The target is a bacterial toxin, with this sequence: MPIIRTRPLAFDDLAEIWSYIAEDSLNRADTFIDSIDRKFHELARSPHIGRSRNELLQGLCSFPVGRYIIFYLIIPGGIEVVRVLHASRDIDEQLNPQE

The starting minibinder: MKPFALAAEVKKRTKNNEKPIQIGMAFGLLKLEAERPGSEDSIDYLLNFLRENATDEELEKFKSYLEDPEALEFFEKIVKKLQ

The two are predicted to dock like this:
């Protein structure tokens, strides 16, 4: 099975997403996080299906799931998930935080 | 068991306390990752997150929220790994 590494901030992102959706529906929150996790496995098997985002960070790729975007790096045997961010957010700021 | 059963019970029983919900989420993700080979780094991160963010008192309280025997068994398995 391919390797999926998840950075600390990406786990925080997932918890925030779950908590936000769960205010409306616990079932929808579970279903959506499961769909993101399934996409992680898909990307780990076929990492090049995402869009290259070298302008944000060298080697970075992205792939959308609903209104969120998975940001990941390709590593030997799979992927490393860097962030999972809402598409409406300032992506440059979230990936490269500056005061 | 539903992977995020603990997070759901915590959310029902606490108001606007995101840290306890994040702890429940970490348990849910551990459940999902435990069924996947090659996820050792993700499991290590989640275990460390729980070690740094969940007190023994919080863990005992969260255990009391779980009525499903399978959920309790998984919870105990994870708590042993935190040591």

All structures and shifts in binding described here are computational predictions, not experimental observations.

## Binder positions 4 and 11

With asparagine in place of Phe4 and valine in place of Lys11, the mutant comes out far behind its parent, the starting binder, in the prediction. The parent's Phe4 lies against target Trp18, Asp30 and Ile33, and its Lys11 against target Ala22 and Glu23. The mutant cannot be placed reliably, perhaps because the smaller side chains leave these patches uncovered.

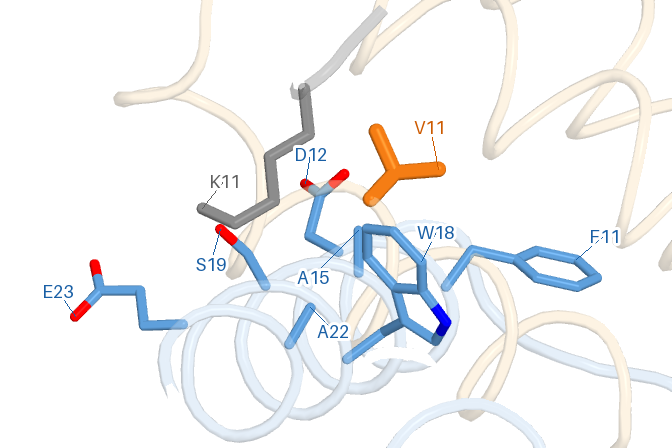
Valine (orange) in place of Lys11 (gray), overlaid on the parent's pose near target Trp18, Ala22 and Glu23 (blue). Only one of the repeated predictions is pictured each time, with dashes for its possible hydrogen bonds; only those that persist from model to model count as bonds in the text.

## Binder positions 36 and 42

Tyrosine in place of Arg36 with valine in place of Ser42 is predicted to be very damaging. Arg36 forms a salt bridge to target Asp37 and a hydrogen bond to target His41, while Ser42 bonds to the backbone of target Ile4. Losing arginine's charge and serine's hydroxyl may explain why no convincing complex emerges.

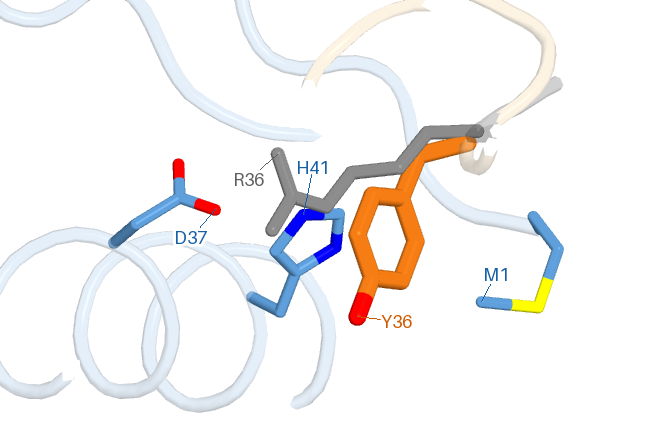
Tyrosine in place of Arg36, overlaid on the parent's pose near target Asp37 and His41.

## Binder positions 2 and 41

Serine in place of Lys2 and glutamate in place of Asp41 put the mutant far behind in the prediction. Lys2 hydrogen-bonds to target Asn27, and Asp41 rests on target Arg5. Serine may be too short to keep that bond, but the mutant's placement is uncertain and the contacts do not explain so large a loss.

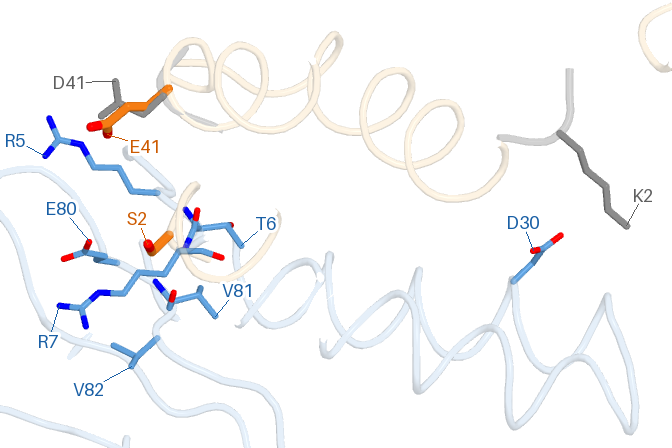
Glutamate in place of Asp41 and serine in place of Lys2, overlaid on the parent's pose with target Arg5, Arg7 and Asp30.

## Binder positions 4 and 46

Valine in place of both Phe4 and Leu46 is predicted to be severely damaging. In the parent these residues cover target Trp18 and Phe11, respectively. Valine is hydrophobic but probably lacks the reach, and the mutant finds no dependable binding position.

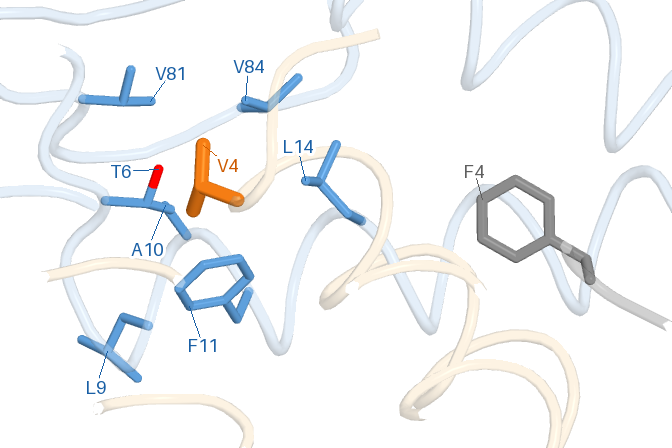
Valine in place of Phe4, overlaid on the parent's pose with target Leu9, Phe11 and Leu14.

## Binder positions 22 and 36

The mutant with leucine in place of Gln22 and tyrosine in place of Arg36 comes out far behind in the prediction. Gln22 touches target Ala15, and Arg36 pairs with target Asp37. The new contacts are unresolved, but this second setback with Tyr36 suggests that the positive charge matters.

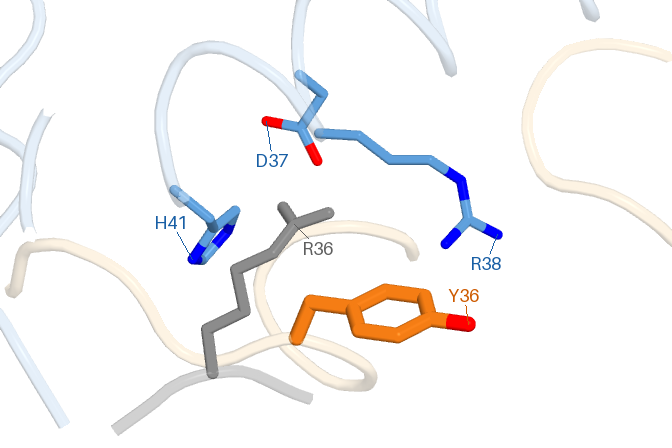
Tyrosine in place of Arg36, overlaid on the parent's pose beside target Asp37, Arg38 and His41.

## Binder positions 29 and 32

Glutamate in place of Leu29, together with histidine in place of Leu32, is predicted to be highly damaging. Leu29 sits against target Phe11, whereas Leu32 only grazes target Asp37. No trustworthy complex results, plausibly because burying a carboxylate against a nonpolar ring is costly.

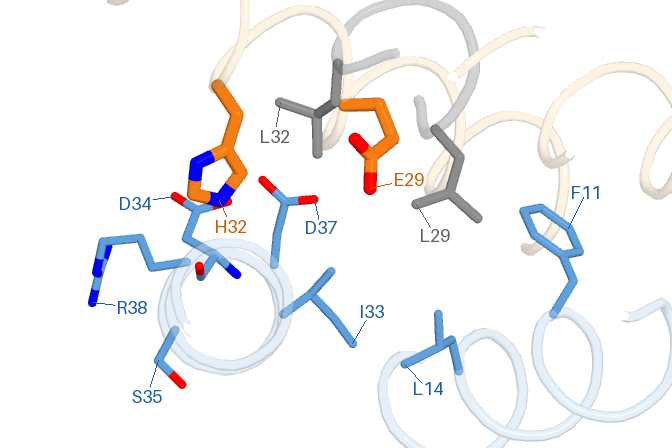
Glutamate in place of Leu29 and histidine in place of Leu32, with target Phe11, Leu14 and Asp37.

## Binder positions 4 and 25

Valine in place of Phe4 and phenylalanine in place of Met25 leave the mutant far behind in the prediction. Both original residues contact target Trp18 and Ile33, and Met25 also reaches target Leu14 and Ala15. The mutant's orientation is uncertain, as in the earlier mutants lacking Phe4, so losing that ring may be explanation enough.

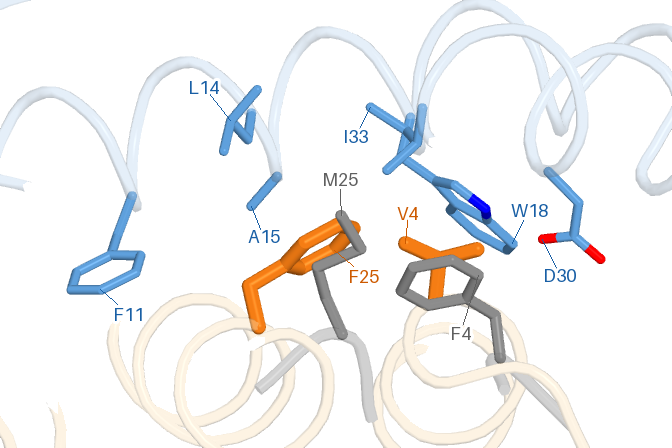
Phenylalanine in place of Met25 and valine in place of Phe4, with target Leu14, Trp18 and Ile33.

## Binder positions 11 and 38

Threonine in place of both Lys11 and Gly38 is predicted to be very damaging. Lys11 stretches across target Ala22 and Glu23, and Gly38 brushes target Ile3. The mutant has no clear docking position. Threonine's short, branched side chain may suit neither the reach nor the helix at position 11.

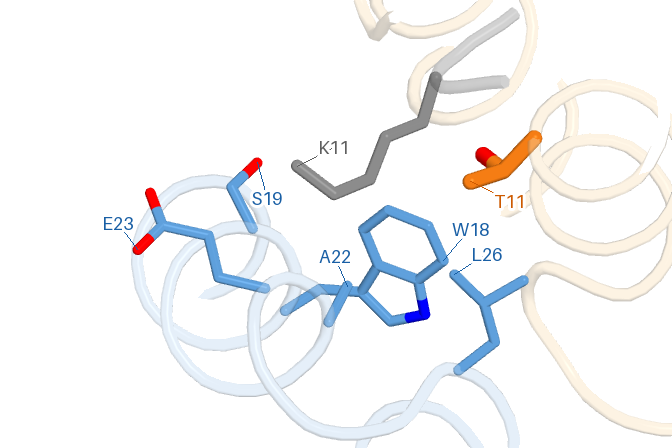
Threonine in place of Lys11, with target Ser19, Ala22 and Glu23.

## Binder positions 25 and 32

With valine in place of both Met25 and Leu32, the design falls far behind in the prediction. Met25 extends from the second helix into the patch formed by target Leu14, Ala15, Trp18 and Ile33. Valine probably underfills this space, though there is no reliable complex to confirm it.

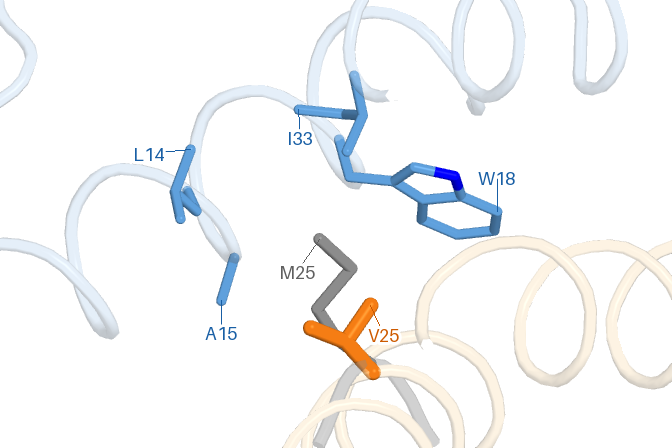
Valine in place of Met25, with target Leu14, Ala15, Trp18 and Ile33.

## Binder positions 2 and 45

Histidine in place of Lys2 plus methionine in place of Tyr45 is predicted to be strongly damaging. Lys2 bonds to target Asn27, and Tyr45 just skims target Phe11. These modest contacts do not explain why the mutant loses a well-defined binding position.

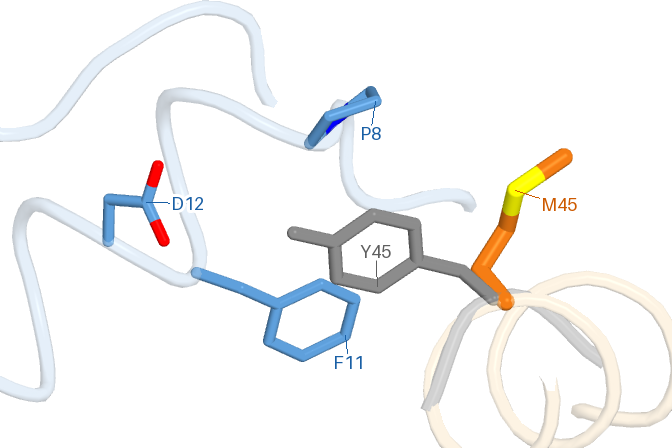
Methionine in place of Tyr45, overlaid on the parent's pose near target Pro8, Phe11 and Asp12.

## Binder positions 22 and 38

With lysine in place of Gln22 and tyrosine in place of Gly38, the mutant comes out far ahead in the prediction and becomes the parent. Where Gln22 touched target Ala15, Lys22 forms a salt bridge with target Asp12. Tyr38 gives the loop a ring that lies against target Ile4, Asp37 and His41, and it hydrogen-bonds to that aspartate.

Elsewhere, binder Lys11 gains a hydrogen bond to target Ser19 and a salt bridge to target Glu23. Binder Glu33 no longer sits near the like charge of target Asp37, though binder Met25 loses target Ile33. Better charge pairing and fuller packing probably both help, but neither change can be credited alone.

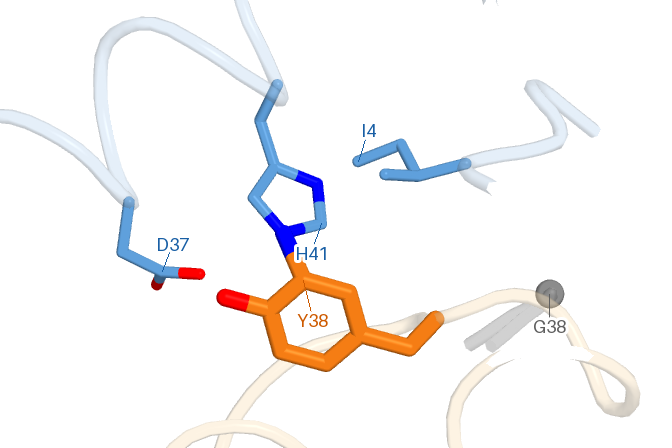
Tyrosine in place of Gly38, with the old binder overlaid on the new pose beside target Ile4, Asp37 and His41.

## Binder positions 25 and 29

Phenylalanine in place of Met25 with methionine in place of Leu29 is predicted to be advantageous, and both changes carry forward into the new parent. Met25 had been touching only target Ala15 and Trp18, and Phe25 adds target Phe11, Leu14 and Ile33. Met29 keeps leucine's contact with target Phe11 but gives up target Leu14. The ring seems to fill this hydrophobic patch better, which suggests that its earlier setback came from the accompanying Val4 or the different parent.

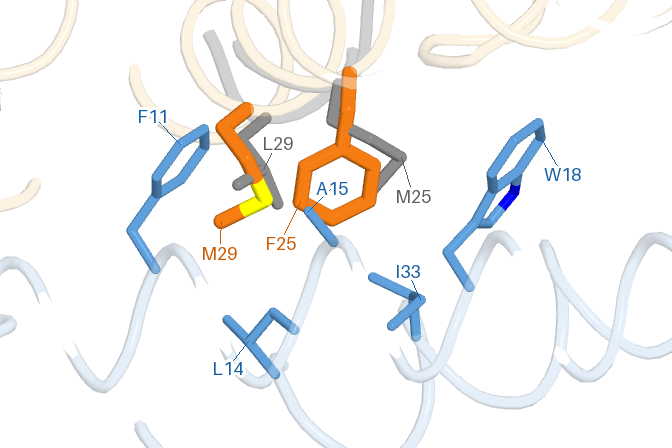
Phenylalanine in place of Met25 and methionine in place of Leu29, with target Phe11, Leu14, Trp18 and Ile33.

## Binder positions 7 and 36

Methionine in place of Ala7 and glutamate in place of Arg36 send the mutant far behind in the prediction. Position 7 touches target Trp18 either way. Arg36 forms salt bridges with target Asp34 and Asp37, whereas Glu36 merely grazes target His41 and is probably repelled by those acids. Binder Ile21 also loses target Trp18, and binder Phe25 loses target Phe11.

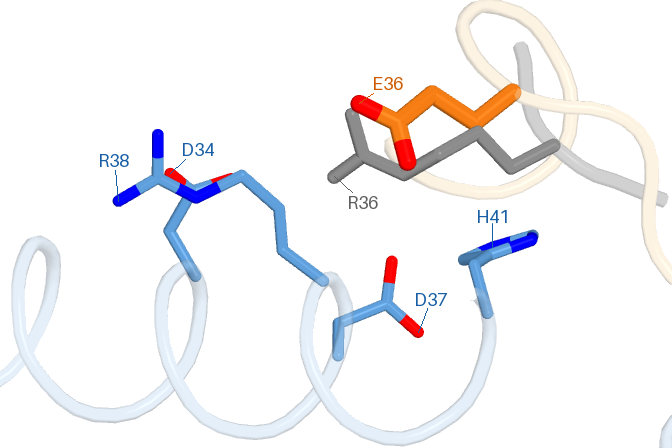
Glutamate in place of Arg36, with target Asp34, Asp37, Arg38 and His41.

## Binder positions 21 and 32

Threonine in place of Ile21 with tyrosine in place of Leu32 is predicted to be damaging. Ile21 leans on target Trp18, which the smaller, polar threonine hardly reaches. Tyr32 keeps the contact with target Asp37, adds target Ile33 and hydrogen-bonds to target Asp34, but that aspartate loses its salt bridge to binder Arg36. Binder Phe25 and Ala26 also come off target Phe11, and the losses apparently outweigh the gains.

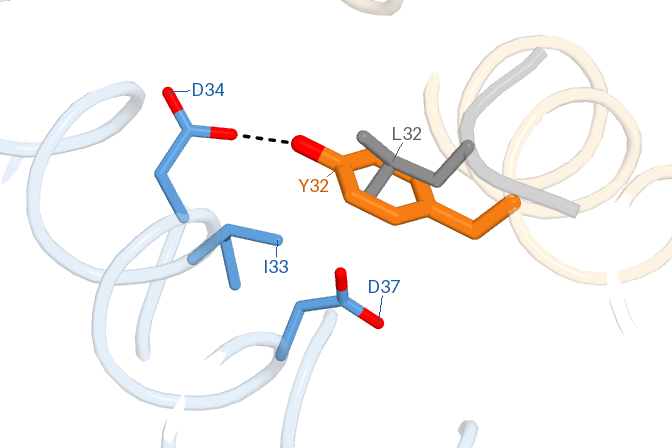
Tyrosine in place of Leu32, with target Ile33, Asp34 and Asp37.

## Binder positions 4 and 21

The mutant carrying tyrosine in place of Phe4 and alanine in place of Ile21 comes out far behind in the prediction. Tyr4 retains target Asp30 and Ile33 but loses target Trp18, which Ala21 scarcely touches. Uncovering that tryptophan at both positions is the likely cost.

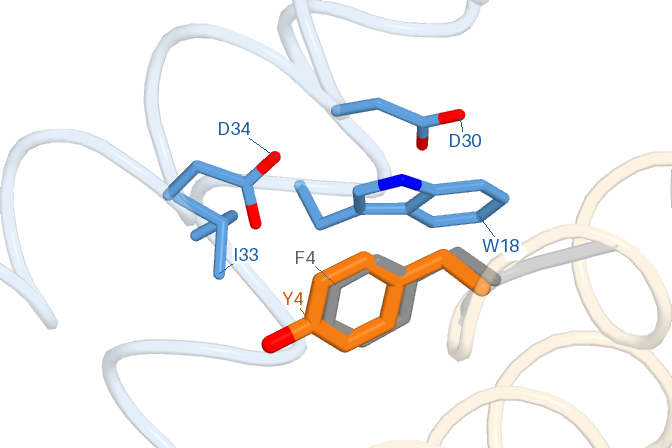
Tyrosine in place of Phe4, with target Trp18, Asp30 and Ile33.

## Binder positions 4 and 25

Tryptophan in place of both Phe4 and Phe25 is predicted to be severely damaging. Trp4 leaves target Trp18 and Ile33 to lie against target Asp30 and Asp34, while Trp25 loses target Phe11 and Ile33. The binder shifts, and its first helix sheds contacts with target Ser19, Ala22 and Leu26. Together, the larger rings appear too bulky for the site.

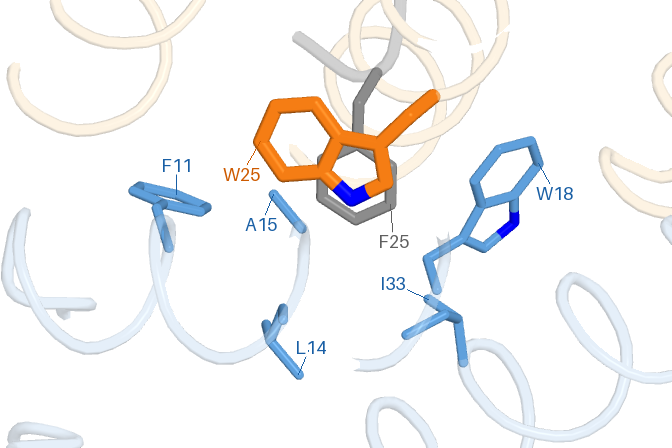
Tryptophan in place of Phe25, with target Phe11, Leu14, Trp18 and Ile33.

## Binder positions 6 and 11

With phenylalanine in place of both Leu6 and Lys11, the mutant comes out behind in the prediction. Neither residue at position 6 makes lasting contact with the target. The new ring at position 11 still covers target Trp18, Ala22 and Glu23, but lacks lysine's hydrogen bonds to target Ser19 and salt bridge to target Glu23. Packing alone seems not to replace them.

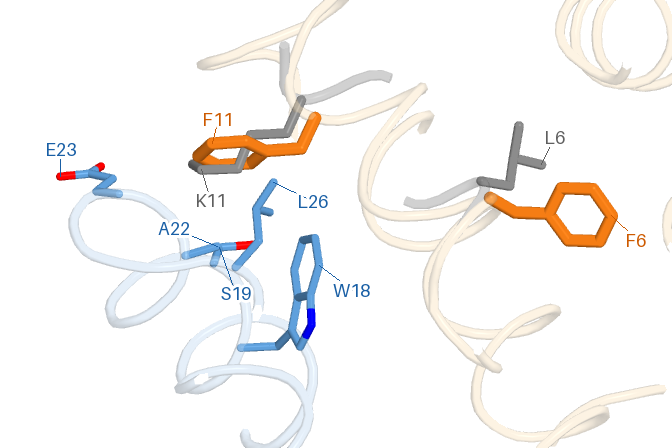
Phenylalanine in place of Lys11 and Leu6, with target Trp18, Ser19, Ala22 and Glu23.

## Binder positions 22 and 32

Glutamate in place of Lys22 with isoleucine in place of Leu32 is predicted to be very damaging. Lys22 pairs with target Asp12, and Leu32 rests against target Asp37. The mutant cannot be docked with confidence. The charge reversal probably turns attraction into repulsion, though isoleucine may contribute.

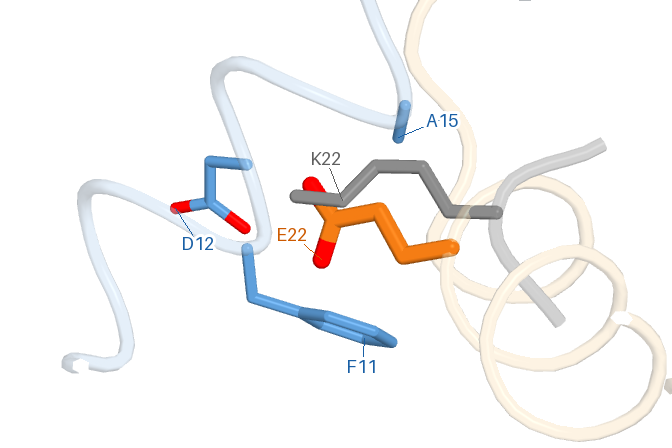
Glutamate in place of Lys22, with target Phe11, Asp12 and Ala15.

## The resulting design

The best design carries Lys22, Phe25, Met29 and Tyr38, and comes out far ahead of the starting binder in the prediction: MKPFALAAEVKKRTKNNEKPIKIGFAFGMLKLEAERPYSEDSIDYLLNFLRENATDEELEKFKSYLEDPEALEFFEKIVKKLQ

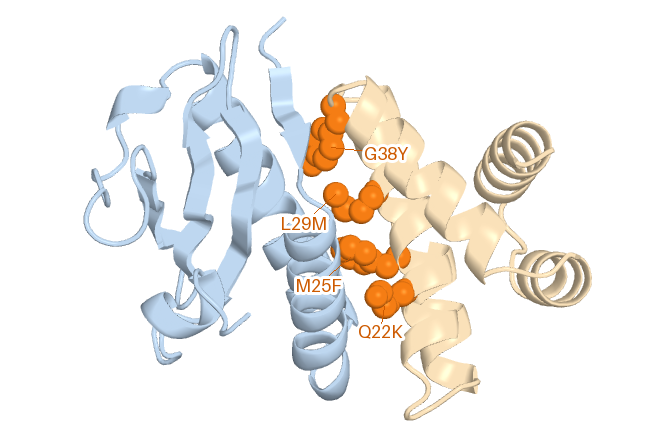
The final complex, with the target pale blue, the binder pale orange and the side chains that differ from the start as orange spheres.

## What the predictions favor

Because the changes come in pairs, preferences at single positions are inferred. The predictions favor a closely fitted hydrophobic center, with binder Phe4, Ile21 and Phe25 around target Trp18, and binder Phe25, Met29, Tyr45, Leu46 and Phe49 around target Phe11.

At the rim they favor long, positive side chains facing the target's acids: binder Lys11 with target Glu23, binder Lys22 with target Asp12, and binder Arg36 with target Asp34 and Asp37. Binder Tyr38 supplies both packing and a hydrogen bond, while the binder's small, polar Ser39 and Ser42 bond to the target's strand at Ile4 and Thr6.

In the binder, the predictions argue against acids at positions 22, 29 and 36, short side chains at 4, 21, 25 and 46, and losing the charge at 11 or 36. Larger is not always favored either: the mutants with tyrosine at 4, or tryptophan at 4 and 25, lose hydrophobic contacts that phenylalanine keeps.